Researcher: The target is an HPr family phosphocarrier protein from Blautia, and the binder is a nanobody.

Target sequence: MITFPVDLKDVNEVIDFVNLANKVDYDVDLRYGSCIYDAKSLISAMLISAARSVVMQVHADCGDEQMIREKFEKYICA

Starting nanobody: EVQLVESGGGLVQPGGSLRLSCTASGMISSISLMGWYRQAPGNQRELAATIFSDGTTIYADSVKGRFTISRDKNTVYLQMNSLKPEDTAVYYCHLAEKGSGGYYEAYWGQGTQVTVSS

Predicted complex (target, then binder):
């Protein structure tokens, strides 16, 4: 499992992020504290997007990390 | 293609009420959410309220307890009570639907002006 801190600044970014998550063949989750939401669900992504410390979790092998980072680059915190 | 038609904006005194409505028309597959965003001059557009297809609602902290979002089929309403000058903004209707390709598409209304002043 590979994790990235993410920031979804507005509703358009949330929608674009969810659409991108739906394009990949991995399970993708959004985590805030102990709560885990499905990143492929617009409802879940909208609910969590108000949180400040959101982590994207991608269920992929470590060998895929750079490819995943490049795909989601726009949303990953610096 | 989806079209959003807004109504109900206007000028009110502080403490007053307005009810906005927005009707979606056109080729609508499956509405995932409808809602309202607002933009005051010099500010970024911000969420006011959203209602999802399962009835879940989200409100900005600044409007909780004063605004109520509801939906009847393709029409979303925003009941705005106890209005403050800080609520002055253009209010934009928003709709997201899941298209035939399985991805979400977003639509925006032209906006309706709400002005709260003495």
């Amino acid at each position: 499992m590979i994790t990235f801190p993410v920031d979804l600044k507005d509703v358009n970014e949330v929608i674009d992020f969810v659409n991108l998550a739906n394009k990949v063949d991995y399970d993708v989750d959004l985590r805030y504290g102990s709560c885990i939401y499905d990143a492929k669900s617009l409802i879940s992504a909208m609910l969590i997007s108000a949180a400040r410390s959101v982590v994207m979790q991608v269920h992929a092998d470590c060998g895929d990390e750079q490819m995943i980072r490049e795909k989601f680059e726009k949303y990953i915190c610096a | 293609e989806v079209q959003l038609v807004e109504s109900g904006g206007g000028l009110v005194q502080p403490g007053g009420s307005l009810r906005l409505s927005c009707t979606a028309s056109g080729m609508i597959s499956s509405i995932s959410l409808m809602g309202w965003y607002r933009q005051a001059p010099g500010n970024q557009r911000e969420l006011a309220a959203t209602i999802f297809s399962d009835g879940t609602t989200i409100y900005a902290d600044s409007v909780k307890g004063r605004f109520t979002i509801s939906r009847d089929k393709n029409t979303v309403y925003l009941q705005m009570n106890s209005l403050k000058p800080e609520d002055t903004a253009v209010y934009y209707c928003h709709l997201a639907e899941k298209g035939s390709g399985g991805y979400y598409e977003a639509y925006w209304g032209q906006g309706t002006q709400v002005t709260v002043s003495s």

Where is the site?

Modeller: On a mostly helical surface. Binder Leu33, Phe52 and Ile58 cover a hydrophobic patch formed by target Leu42, Ile43, Met46 and Leu47. Binder Tyr37, His94 and Trp108 surround target Val11, while Tyr103 and Tyr104 of CDR3 lie against target Asn19. Numbering is sequential along each chain, with no antibody scheme. Every structure and outcome here is computed, and none is measured.

Researcher: What does Ser32Ala + His94Phe + Tyr104Ser do?

Modeller: It scores above the start and becomes the working design. Phe94 keeps the contact with target Val11, using a more hydrophobic ring. Ser104 gives up the tyrosine's contacts with target Val18, Asn19 and Leu42, but binder Tyr103 now covers them, and binder Tyr37 gains a hydrogen bond to the target's Val11 backbone. Ala32 has no lasting contact. No single mutation can take the credit.

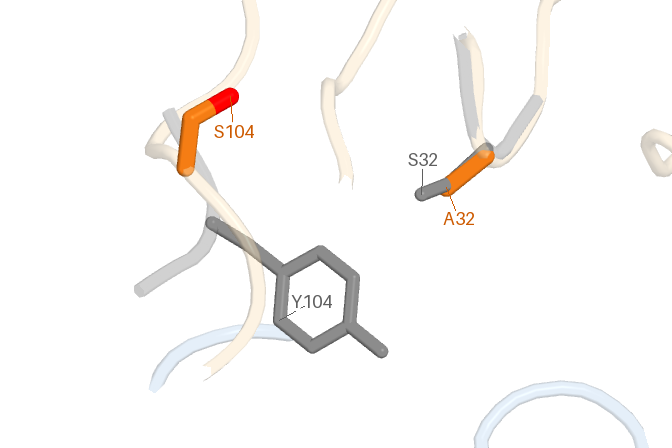
Tyr104Ser and Ser32Ala, with the old binder laid onto the new pose; close-ups show old side chains gray, new ones orange and target residues, when near enough, blue. In every panel, a dashed line is a polar contact in that particular model; the text follows the consensus of the predictions, so the two can differ.

Researcher: And Leu33Ala + Phe52Tyr + Ser104Leu?

Modeller: That is predicted to be very harmful. Leu33 and Phe52 both rested on the target's hydrophobic patch, where an added hydroxyl may be costly to bury. No reliable pose emerges, so the new contacts are unknown.

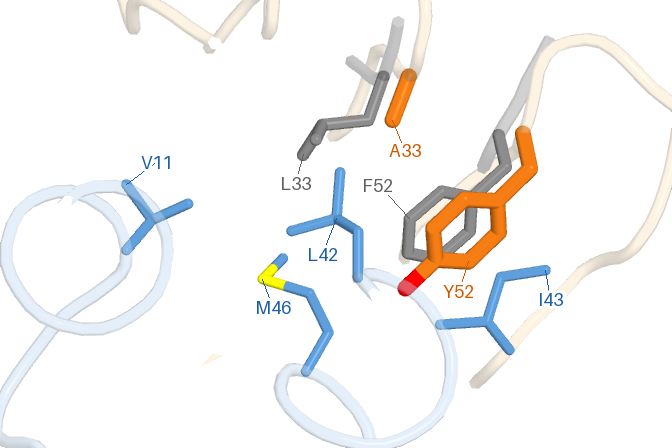
Phe52Tyr and Leu33Ala beside target Val11, Leu42, Ile43 and Met46.

Researcher: How about Leu33Pro + Phe52Tyr + Ala96Ser?

Modeller: It scores far below the working design and cannot be placed with confidence. Tyr52 recurs, but proline could also distort CDR1 where it met target Leu42, so the cause stays open.

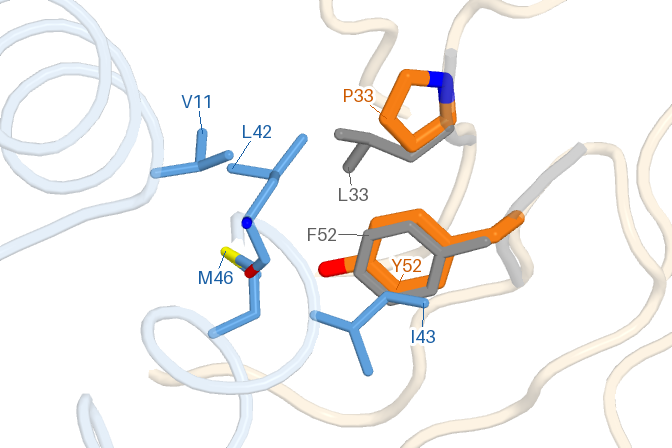
Phe52Tyr and Leu33Pro laid onto the earlier pose, near target Leu42, Ile43 and Met46.

Researcher: What about Ile58Tyr alone?

Modeller: The mutation is predicted to be harmful. In CDR2, isoleucine reached target Ile43, Met46 and Leu47, whereas tyrosine keeps only Leu47. The flat ring probably fits this patch less well.

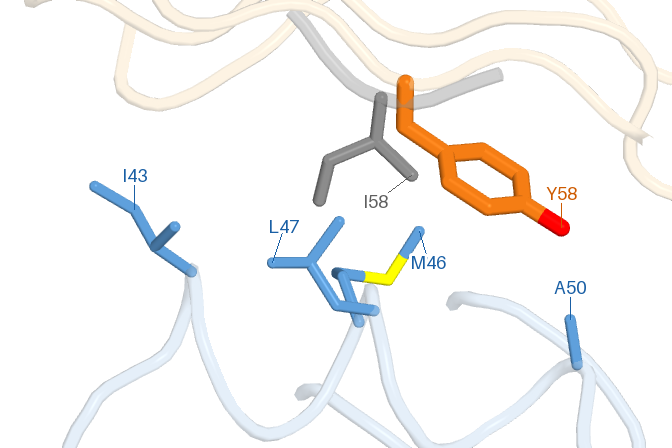
Ile58Tyr with target Ile43, Met46, Leu47 and Ala50.

Researcher: How does Phe52Leu + Ser104Lys + Ala106Leu fare?

Modeller: It scores far below the working design, with no dependable pose. Phe52 covered the target's hydrophobic patch, and the Ala106 backbone bonded to target Asn12. Either interaction might be disturbed.

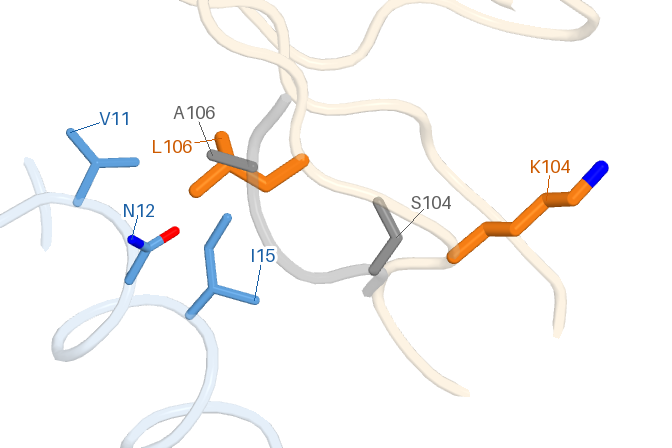
Ala106Leu and Ser104Lys near target Val11, Asn12 and Ile15.

Researcher: And Phe52Lys + Phe94Leu + Tyr103Phe?

Modeller: Together they are predicted to be very harmful, leaving the pose uncertain. All three replace aromatic residues that lay against the target. Putting lysine's charge on the hydrophobic patch is a plausible cause, though it is not isolated.

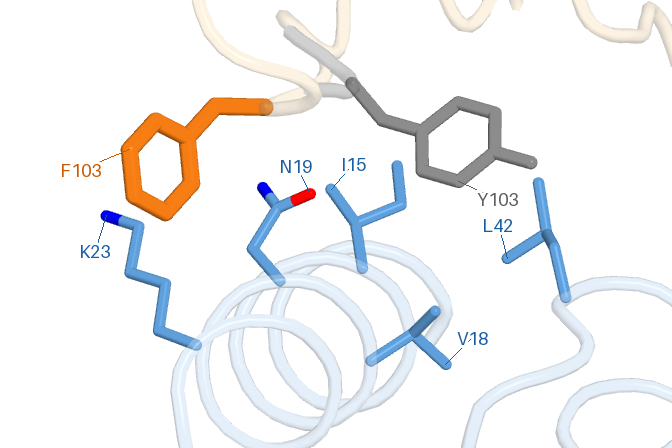
Tyr103Phe laid onto the earlier pose, near target Val18, Asn19 and Leu42.

Researcher: What happens with Leu33Ala + Lys98Glu + Tyr103Asn?

Modeller: This design scores above the working design and replaces it. The pose shifts. Lys98 had no stable contact, but Glu98 lies against target Leu42 and hydrogen-bonds to its backbone. Position 33 moves from target Leu42 to Met46, and binder Ala32 settles onto target Leu42 and Ile43. Asn103 loses the ring's packing yet keeps the backbone bond to target Asn19. The smaller side chains may allow this reseating. Leu33Ala also appeared in a losing design, so its company seems to matter.

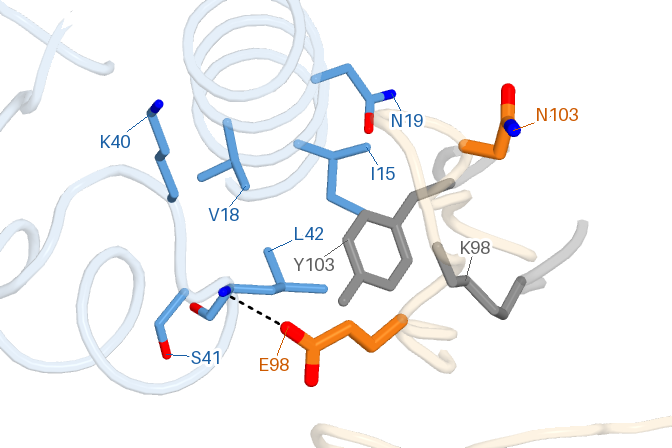
Tyr103Asn and Lys98Glu with target Asn19, Lys40, Ser41 and Leu42.

Researcher: What about Ala32Pro + Gly101Arg + Asn103Phe?

Modeller: It scores far below the new working design. Pro32 keeps alanine's contacts, and Arg101 finds no steady partner. Phe103 touches target Asn19 without the backbone bond, and binder Glu98 stops packing against target Leu42. Those losses may explain the drop.

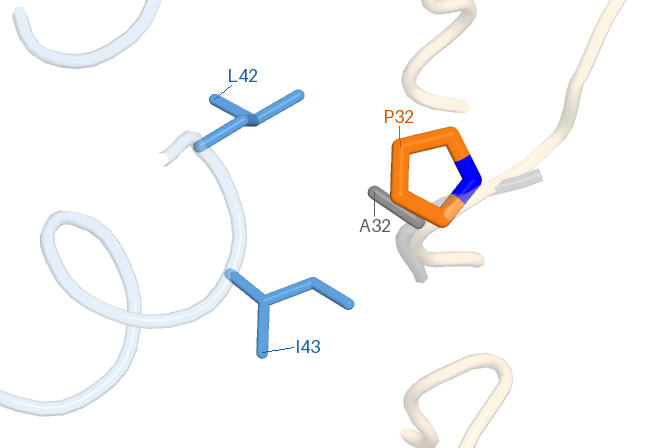
Ala32Pro beside target Leu42 and Ile43.

Researcher: And Ala32Leu + Gly102His + Ser104Gln?

Modeller: That combination is predicted to be very harmful and yields no trustworthy pose. Gly102 and Ser104 both bonded to target Asn19 through their backbones, an arrangement that larger side chains might upset.

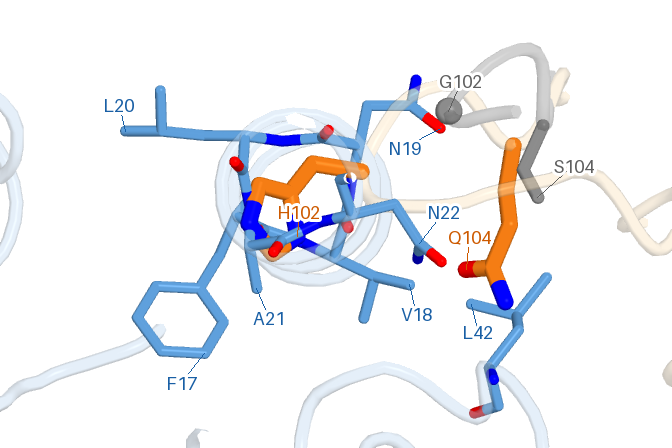
Ser104Gln and Gly102His laid onto the earlier pose, around target Val18, Asn19 and Asn22.

Researcher: What does Glu105Leu do?

Modeller: It is predicted to be harmless, scoring about the same, and is not carried forward. Either side chain only grazes target Ile15, so charge here seems to matter little.

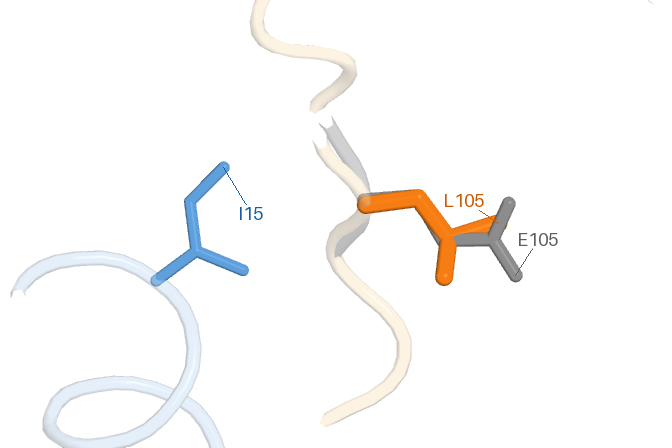
Glu105Leu beside target Ile15.

Researcher: How about Phe52Met + Ile58Phe + Gly102Gln?

Modeller: The design scores far below the working one. Met52 loses target Ile43, while Phe58 keeps the same partners. Gln102 trades the bond with target Asn19 for one to the backbone of target Asn22, and binder Asn103 loses its bond too. The disturbed CDR3 loop is a likely contributor.

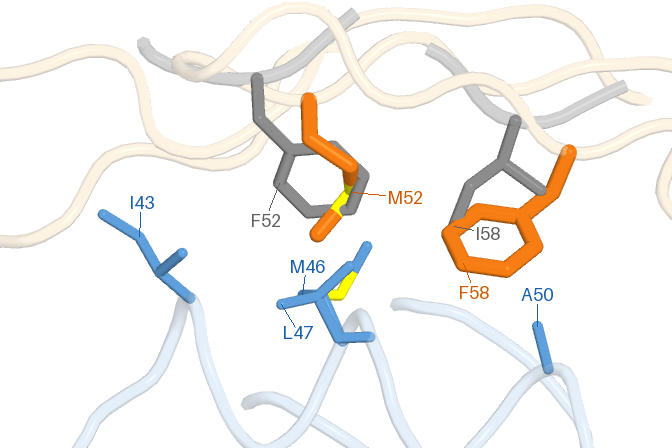
Phe52Met and Ile58Phe with target Ile43, Met46, Leu47 and Ala50.

Researcher: And Ile58Trp + Glu98Trp + Gly102His?

Modeller: These are predicted to be very harmful, and no convincing pose forms. They add bulk where the binder met target Leu47, Leu42 and Asn19, so crowding is possible.

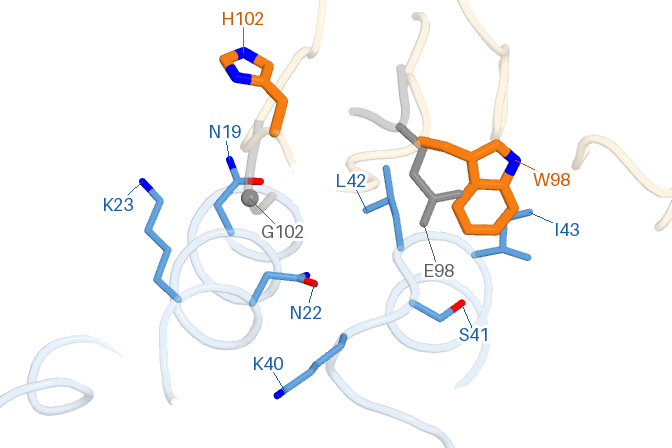
Gly102His and Glu98Trp laid onto the earlier pose, near target Asn19, Asn22 and Leu42.

Researcher: What about Phe52Ile alone?

Modeller: It is predicted to be helpful and joins the working design. Ile52 keeps target Met46 and Leu47 but lets go of Ile43. Binder Thr56 gains target Leu47, while binder Ala96 loses target Met46. A compact, branched side chain may seat CDR2 better, though the contacts alone do not explain the gain.

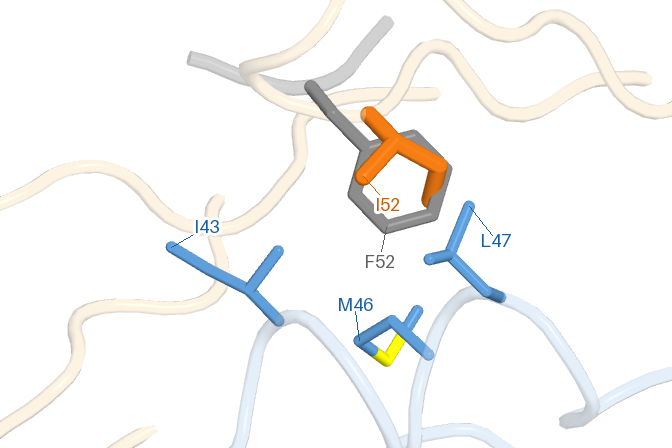
Phe52Ile with target Ile43, Met46 and Leu47.

Researcher: How does Ser53Gln fare?

Modeller: It scores about level with the working design, which keeps serine. Glutamine rests on target Ile43, which serine only brushed, but the added contact brings no evident benefit.

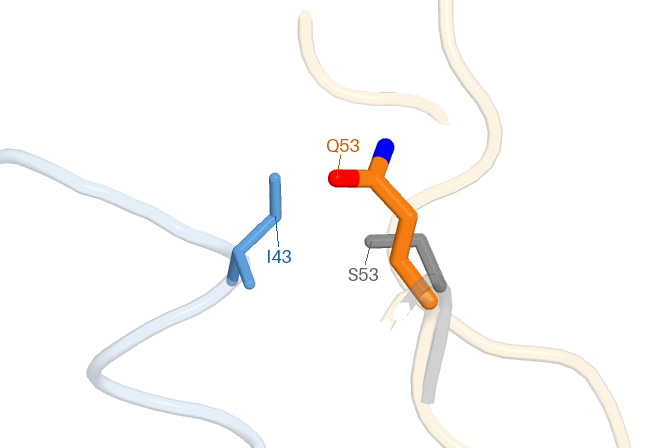
Ser53Gln beside target Ile43.

Researcher: And Gly101Ser?

Modeller: The mutation is predicted to be harmless but no improvement, so glycine stays. Glycine skimmed target Asn22 and Lys23, and serine skims only Asn22, suggesting a peripheral position.

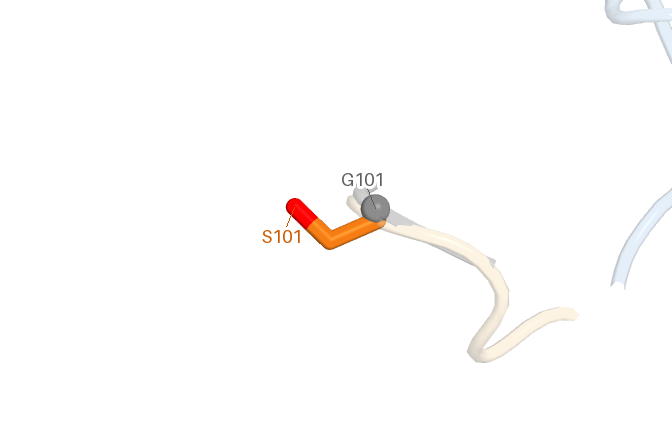
Gly101Ser, with no target residue close enough to be drawn.

Researcher: What happens with Ala32Ile + Glu98Tyr + Asn103Ser?

Modeller: It scores far below the working design. Ile32 keeps its partners, but Tyr98 loses both the packing and the hydrogen bond at target Leu42. Binder positions 102 and 103 no longer bond to target Asn19. New packing by binder Ser104 apparently cannot compensate.

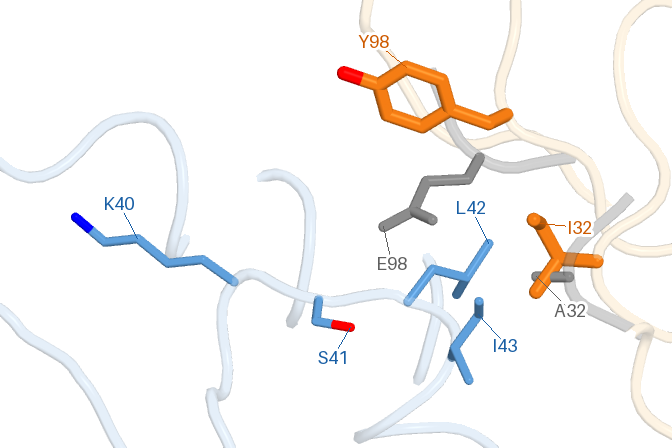
Ala32Ile and Glu98Tyr near target Lys40, Ser41, Leu42 and Ile43.

Researcher: How about Ala32Ser + Ile52Leu + Ser53Arg?

Modeller: That set is predicted to be harmful. Arg53 picks up target Ile43, but Ser32 loses it, and Leu52 loses target Met46. Binder Glu98 also drops its hydrogen bond, and binder Thr56 leaves target Leu47, suggesting a looser fit across the patch.

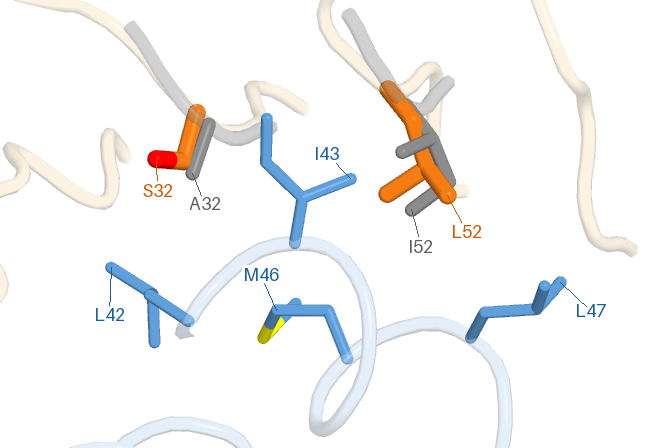
Ile52Leu and Ala32Ser with target Leu42, Ile43, Met46 and Leu47.

Researcher: And Ala33Gln + Ile58Val + Phe94Pro?

Modeller: It scores far below the working design, without a credible pose. Glutamine brings a polar group where alanine met target Met46, and proline removes the ring spanning target Val11 and Met46. Either could be responsible, as could the shorter Val58.

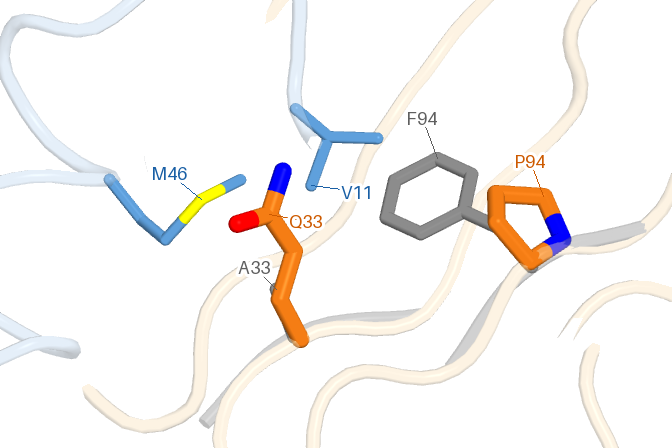
Ala33Gln and Phe94Pro laid onto the earlier pose, near target Val11 and Met46.

Researcher: What does Ala32Arg do?

Modeller: On its own it is predicted to be very harmful. Arginine still touches target Leu42 and Ile43, but binder Glu98 loses its hold on target Leu42, and binder Ile52 loses target Leu47. The long, charged side chain seems to displace neighbouring contacts.

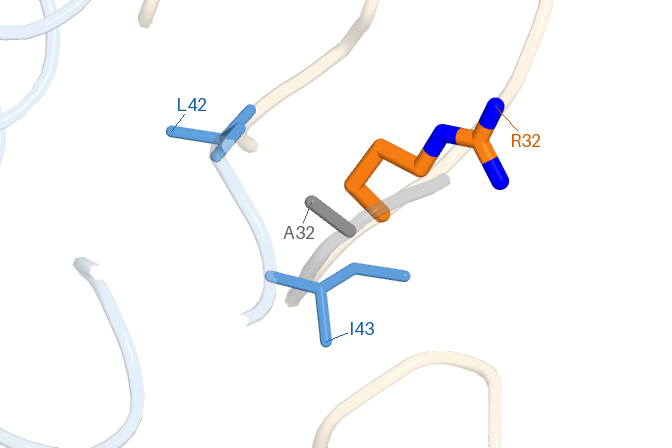
Ala32Arg beside target Leu42 and Ile43.

Researcher: Which design is best overall?

Modeller: The one carrying Ser32Ala + Leu33Ala + Phe52Ile + His94Phe + Lys98Glu + Tyr103Asn + Tyr104Ser. It scores far above the start, and its predicted interface is moderately confident.

Final nanobody: EVQLVESGGGLVQPGGSLRLSCTASGMISSIAAMGWYRQAPGNQRELAATIISDGTTIYADSVKGRFTISRDKNTVYLQMNSLKPEDTAVYYCFLAEEGSGGNSEAYWGQGTQVTVSS

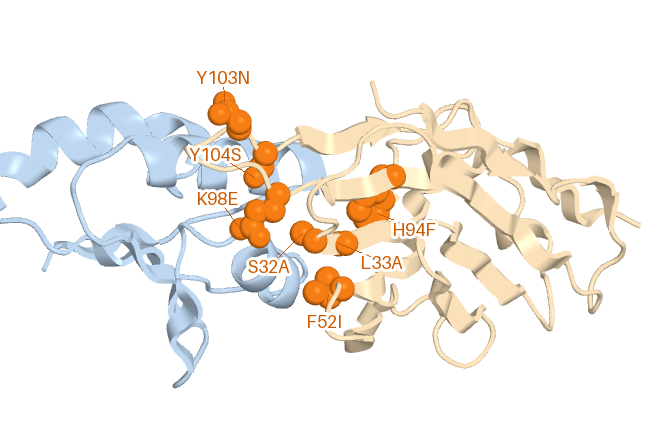
The final complex, with the target pale blue, the binder pale orange and side chains that differ from the start as orange spheres.

Researcher: What does this target want from a binder?

Modeller: The predictions favor compact, mostly nonpolar side chains over target Leu42, Ile43, Met46 and Leu47, supplied by binder Ala32, Ala33, Ile52, Thr56 and Ile58. Around target Val11, they favor a design with aromatic Tyr37, Phe94 and Trp108, though the two framework residues are never varied. The main polar anchors run from binder Glu98 to the backbone of target Leu42, and from the binder's backbone at 102 to 104 to target Asn19. Of the retained mutations, only Phe52Ile shows its benefit in isolation.

They disfavor arginine at binder position 32 and tyrosine at 58. Less certainly, since those mutations come in groups, they disfavor polar groups at 52, aromatics at 98 and bulk at 102. Binder positions 53, 101 and 105 tolerate the single mutations tried, without gain.